# Tuning a helical minibinder against an annelid UspA domain protein

The target is a UspA domain-containing protein from an annelid, and the sequence used here may be just one domain of it. The binding site spans a helical stretch, a short strand and the loops beside them.

The target sequence: MATSPANGRVVVIAVDASDNAMSAFKWYLDEVYKKDDFVVICHIPELQTLPLISFKRVGLPVEEWQKMMEEQIAKINELHDKYDFELISKKIPHKIKSEHNKSPGQGIINVAESEKARLIIIGTRGLDLVRRTVLGSVSDYVVHHSKIPVLVCPKIEN

The starting design, a 66-residue minibinder: QRDRDEREFRRRYRRLIRDFRRRIREILRRFRDNGDPEEIQEALFDARIDFANEQRELKQEERRRR

Co-folded model of the target and the binder:
Amino acid sequence: MATSPANGRVVVIAVDASDNAMSAFKWYLDEVYKKDDFVVICHIPELQTLPLISFKRVGLPVEEWQKMMEEQIAKINELHDKYDFELISKKIPHKIKSEHNKSPGQGIINVAESEKARLIIIGTRGLDLVRRTVLGSVSDYVVHHSKIPVLVCPKIEN
Amino acid sequence: QRDRDEREFRRRYRRLIRDFRRRIREILRRFRDNGDPEEIQEALFDARIDFANEQRELKQEERRRR
Repeated sequence: MATSPANGRVVVIAVDASDNAMSAFKWYLDEVYKKDDFVVICHIPELQTLPLISFKRVGLPVEEWQKMMEEQIAKINELHDKYDFELISKKIPHKIKSEHNKSPGQGIINVAESEKARLIIIGTRGLDLVRRTVLGSVSDYVVHHSKIPVLVCPKIEN
Repeated sequence: QRDRDEREFRRRYRRLIRDFRRRIREILRRFRDNGDPEEIQEALFDARIDFANEQRELKQEERRRR
């Protein structure tokens, strides 16, 4: 084992709008980051389906649909700007990728494989109060299906 | 200089919105022509994500010029 590689590793960090995702990201910066890491911020948005039946039956009000779509797009951009700002301020080379996938976990794996990532970082989900596990459905899927090492970061209590 | 750059940014931004709205209308036209609903939803997802990425790139270009 000897030296760190001159070229950094590629690290995929899966994010969404939650505080848990931001906590996982900051923990990576504090505890996992290696000099020359290249960070890929991976976002698989959960976008609202549009009411196609209403369009066919009564004629959809185009302005209402456009407003709905624009609001969802603004939320995507707000999220991207948040992570972009953090990485720029620390001078960490990175890219941000949003991609559609019906299976968010598979979307994360696909991005990690295409980017030749050495590590996937994902936070837990704080949404499922019935489940007592640390893993949400997306992180559970990634852990079970990834051939790339996965670091699951639970919410760290202050 | 600055006025020219700002006018160019607004022009590109308006074009981006116009192209997005045209893309949506074309997708919905395919649905009226008995397009598969699942295929239409996928196209609408793709259009929204593509627009978000294009909008972000345009805003980043404007920020670099400041």

The binder's first helix lays hydrophobic side chains against target W65, M69 and I73. Its second runs from the loops around target L50 and H100 to a polar patch at target H80 and D84.

All structures and changes in binding here are computed predictions, with no measurement to confirm them. Each mutant is built on, and compared with, the best design so far, called the baseline.

## P37K and D46P

Together, P37K and D46P are predicted to destabilize the complex. Binder P37 only grazes target L52, as binder D46 does target H100, and the mutant cannot be placed reliably. A proline inside the second helix may disturb its backbone, though the two mutations are not tested apart. The starting design remains the baseline.

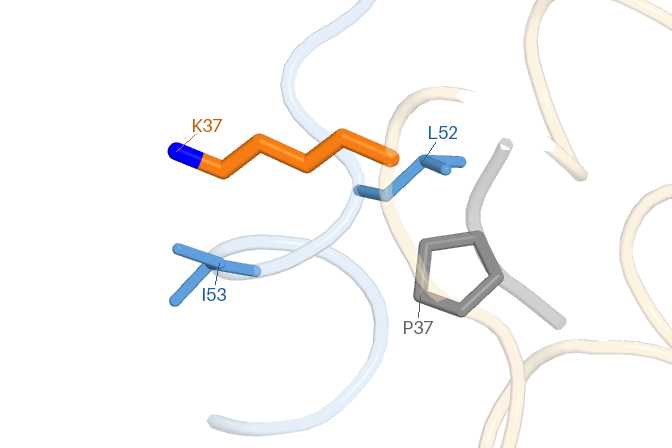
P37K near target L52 and I53, with the mutant overlaid on the earlier pose, the old side chain gray, the new one orange and target residues blue. In every panel, a dashed line is a polar contact in that particular model; the text follows the consensus of the predictions, so the two can differ.

## L28A

With L28A, the modelled interaction gets much stronger. On the first helix, leucine rests against target F55 and W65, while alanine keeps W65 and trades F55 for target L60. Binder I24 and L44 now reach W65 too, suggesting that a smaller side chain lets both helices settle against the target. This mutant becomes the baseline.

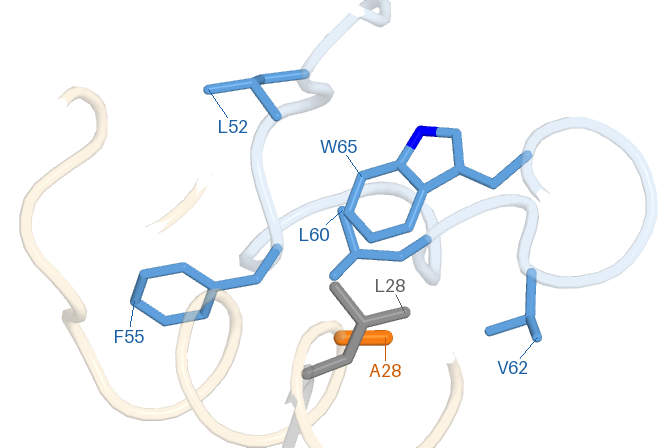
L28A among target L52, F55, L60, V62 and W65.

## E38L and R48Y

The mutant carrying E38L and R48Y is expected to be a far weaker binder. Leucine gives up binder E38's salt bridge to target K102. Tyrosine keeps arginine's hydrogen bond to target Q72, but loses the one to the backbone of target Q48, along with packing against target L47 and L50. Either mutation could be responsible, and neither is kept.

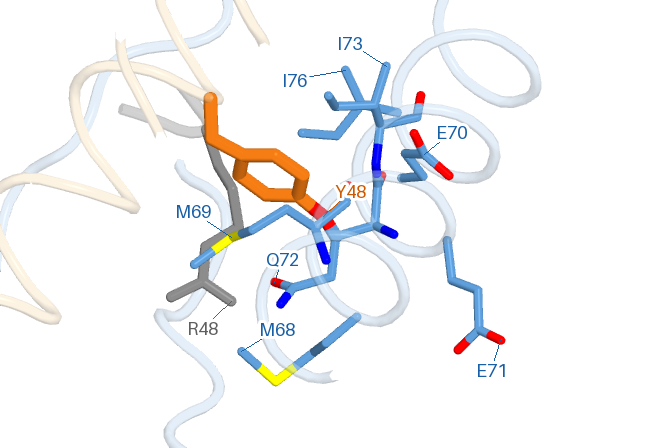
R48Y beside target M69, Q72, I73 and I76.

## R56E and R63K

R56E with R63K is predicted to stabilize the complex. Both lie toward the end of the second helix, where lysine preserves the salt bridge to target D84. Glutamate gains a hydrogen bond to target H80, but replaces salt bridges to target D81 and D84 with a nearby like charge. That looks electrostatically costly, so the contacts do not readily explain the gain. Both mutations join the baseline.

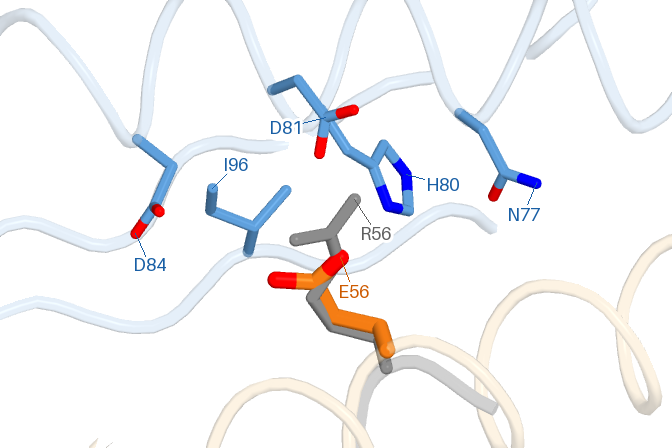
R56E with target N77, H80, D81, D84 and I96.

## N53D

N53D makes the design much less likely to bind, by the model. Binder N53 hydrogen-bonds to the backbone of target S98, on the strand, whereas aspartate hardly reaches that residue. The side chains are similar in size, so the likely cause is swapping a neutral hydrogen-bond donor for a charged group that only accepts. Asparagine stays.

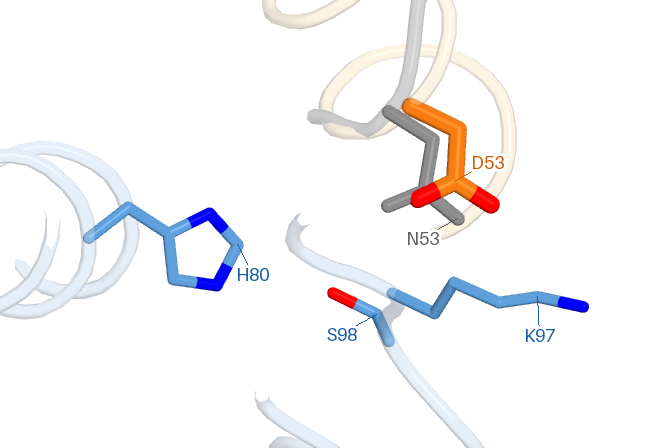
N53D near target H80, K97 and S98.

## L44Y and Q60L

Pairing L44Y with Q60L is predicted to be strongly deleterious. Binder L44 nestles among target L50, W65 and M69, and tyrosine loses W65 while gaining a hydrogen bond to target Q72. Farther along the helix, Q60L removes a hydrogen bond to target D84. Either loss may matter, and the baseline is unchanged.

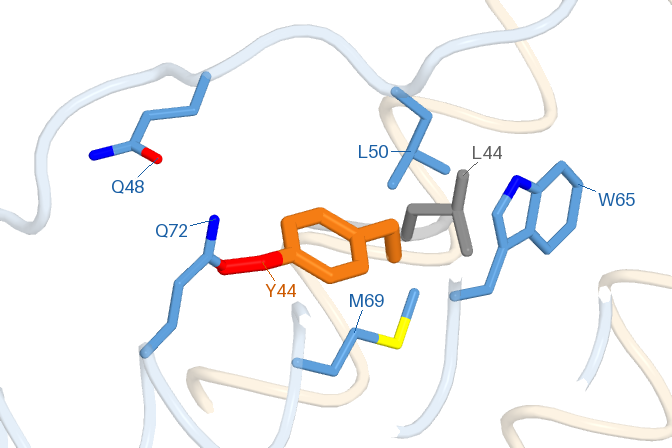
L44Y among target Q48, L50, W65, M69 and Q72.

## Q41L and K63Y

After Q41L and K63Y, the modelled interaction gets much weaker. Leucine still touches target L52 but cannot make glutamine's hydrogen bond to the backbone of target L50. Tyrosine leans on target I88 in place of the salt bridge to target D84. Packing apparently fails to make up for the polar links, and both mutations are dropped.

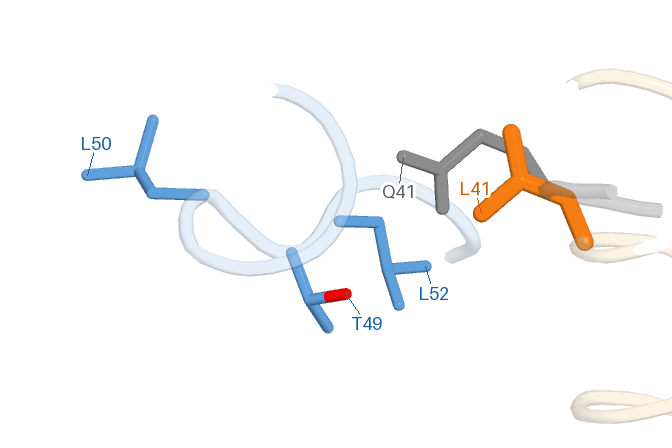
Q41L beside target T49, L50 and L52.

## A28Y and P37V

A28Y plus P37V is predicted to destabilize the complex greatly. Valine makes fuller contact with target L52. Tyrosine reaches target F55, as the original leucine did, while binder I24 loses target V62, W65 and Q66. This fits the idea that bulk at binder position 28 props the first helix away, although valine may contribute. The baseline stands.

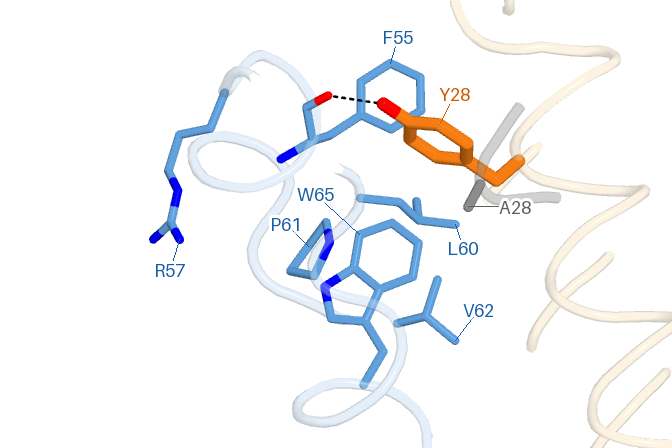
A28Y with target F55, R57, L60, P61, V62 and W65.

## I49V and F51L

The combination of I49V and F51L is predicted to be beneficial. In the middle of the second helix, valine keeps target P45, S98, E99 and H100 while letting go of target L47. Leucine takes over phenylalanine's contact with target I73.

Elsewhere, binder R21 gains a salt bridge to target E70 and binder N53 packs against target S98, though first-helix contacts with target P61 and V62 disappear. The smaller side chains may allow a better overall fit. They enter the baseline as a pair.

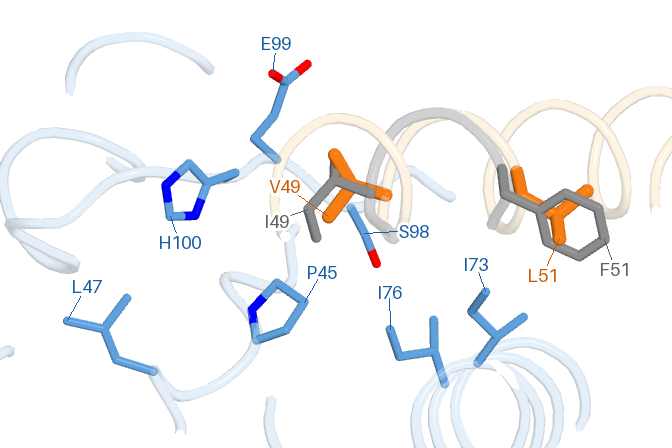
I49V and F51L with target P45, L47, I73, I76, S98, E99 and H100.

## R25S and K59Y

R25S and K59Y leave the design far less likely to bind, by the model. Binder R25 only brushes target V62 and Q66, whereas binder K59 forms a salt bridge with target D81. That bridge is the more obvious thing to lose, but the mutant has no reliable pose to inspect. Neither mutation is kept.

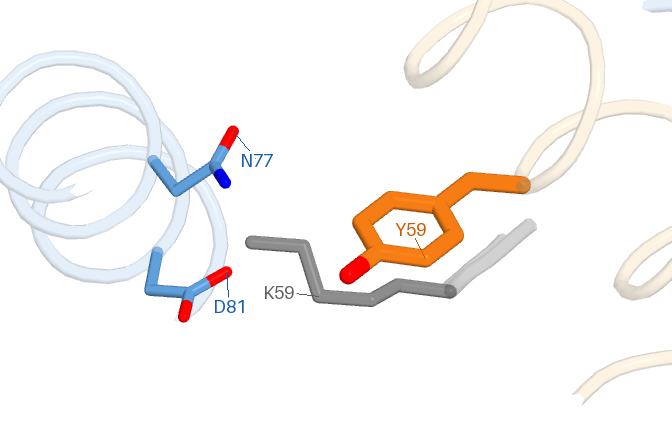
K59Y near target N77 and D81.

## K59Y

On its own, K59Y is predicted to be strongly deleterious. Tyrosine finds no lasting contact to replace the bridge to target D81, and the distant bridge from binder E38 to target K102 goes too. This mutation is enough for a large setback, probably because the acidic patch favors a positive partner here. Lysine stays.

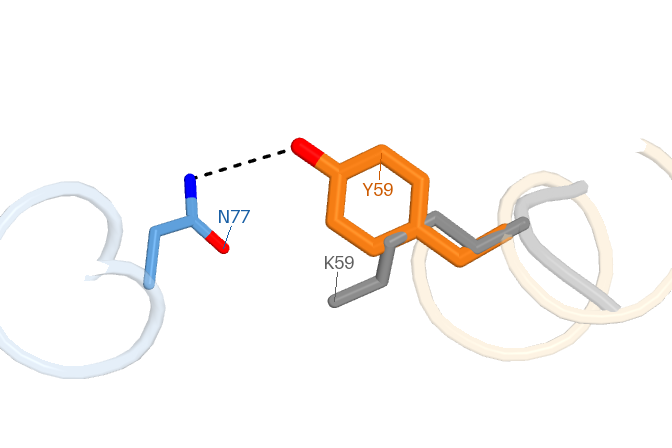
K59Y beside target N77, with the old binder overlaid on the new pose.

## R48F

The R48F mutant is expected to be a much weaker binder. In this baseline, arginine hydrogen-bonds to target Q72 and the backbone of target E46. Phenylalanine retains packing against target M69, I73 and I76 and adds target P45 and L47, but forms neither bond. Tyrosine also lacked a backbone bond, suggesting that arginine's polar reach into the loop matters. R48F is discarded.

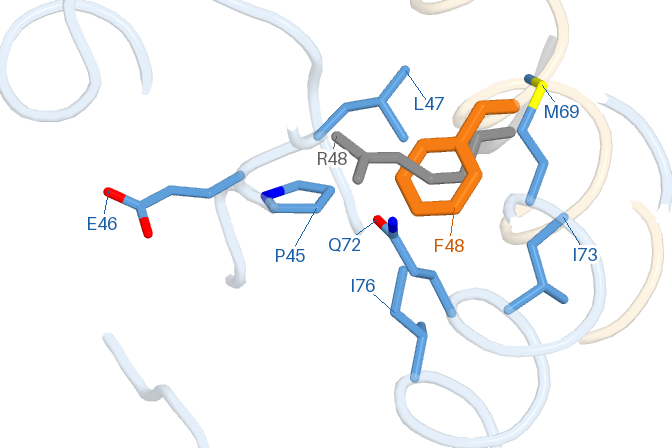
R48F among target P45, E46, L47, M69, Q72, I73 and I76.

## I27K and K59L

Introducing I27K and K59L is predicted to destabilize the complex severely. Lysine puts a charge where isoleucine skimmed target W65, and leucine cannot form the salt bridge to target D81. Both are plausible costs, but no dependable bound structure emerges to check them. The baseline holds.

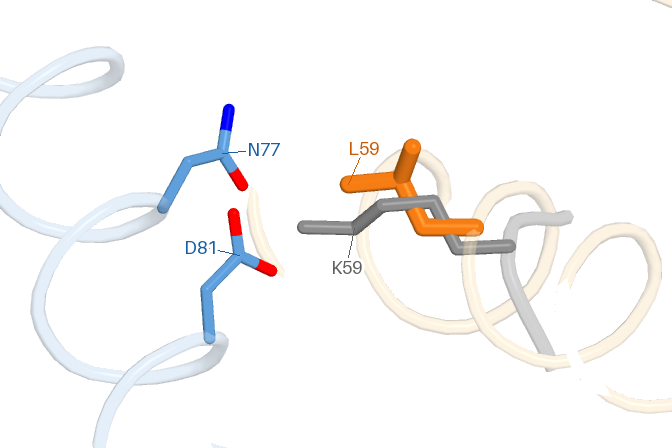
K59L near target N77 and D81, with the mutant overlaid on the earlier pose.

## F31Y and K59Y

When F31Y accompanies K59Y, the modelled interaction gets far weaker. Binder position 31 moves from a glancing contact with target L60 to packing against target F55. The bridge to target D81 again disappears, as does binder E56's hydrogen bond to target H80. K59Y alone is already costly, so the effect of F31Y is unclear. Both are set aside.

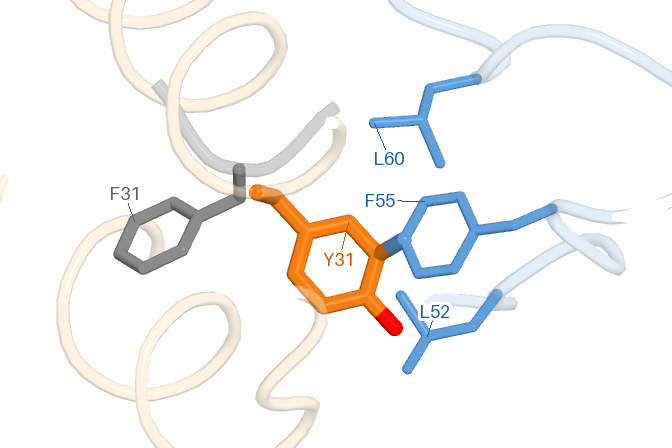
F31Y with target L52, F55 and L60.

## F45W and N53E

A design with F45W and N53E is much less likely to bind, by the model. Binder F45 sits among target L47, Q48, L50, M69 and H100. Tryptophan keeps only L47 and H100 of these, and adds target K102. Glutamate loses the backbone bond to target S98, as aspartate did, so either mutation could account for the result. Neither carries forward.

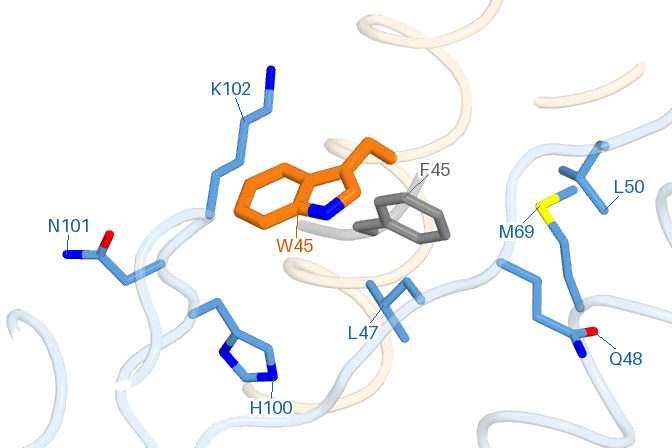
F45W among target L47, Q48, L50, M69, H100 and K102.

## F45Y and K59Y

F45Y together with K59Y is predicted to be highly deleterious. The binder shifts on the target, leaving its Y45 against target L47 and K102, away from most of phenylalanine's partners. Binder Y59 touches target N77 instead of bridging to target D81. With K59Y present, the cost of F45Y cannot be isolated, and the baseline is retained.

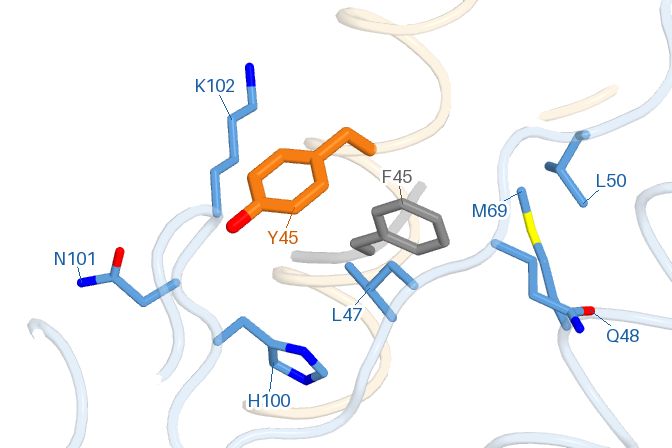
F45Y among target L47, Q48, L50, M69, H100 and K102.

## What this target wants from a binder

The best design carries L28A, I49V, F51L, R56E and R63K. Its interface is modelled with confidence, and it is expected to be a much stronger binder than the start.

Its sequence: QRDRDEREFRRRYRRLIRDFRRRIREIARRFRDNGDPEEIQEALFDARVDLANEQEELKQEEKRRR

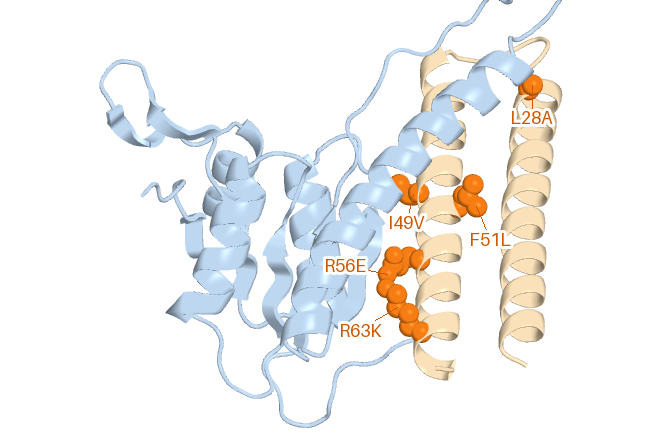
The final complex, with the target pale blue, the binder pale orange and side chains that differ from the start as orange spheres.

The predictions favor a hydrophobic center, with binder F20, I24, L44, F45 and L51 covering target L47, L50, W65, M69 and I73. They prefer a small side chain at binder position 28, and the smaller pair of valine and leucine at 49 and 51.

Around that center, they favor specific polar partners: binder R48 for target Q72 and the nearby loop backbone, neutral binder N53 for the backbone of target S98, and positive binder K59 for target D81. Single mutants support each of these, while binder E56 and K63 are supported only as a pair. The changes to avoid, by the model, are bulk at binder position 28, an acid at 53, and aromatic rings in place of the charged side chains at 48 and 59.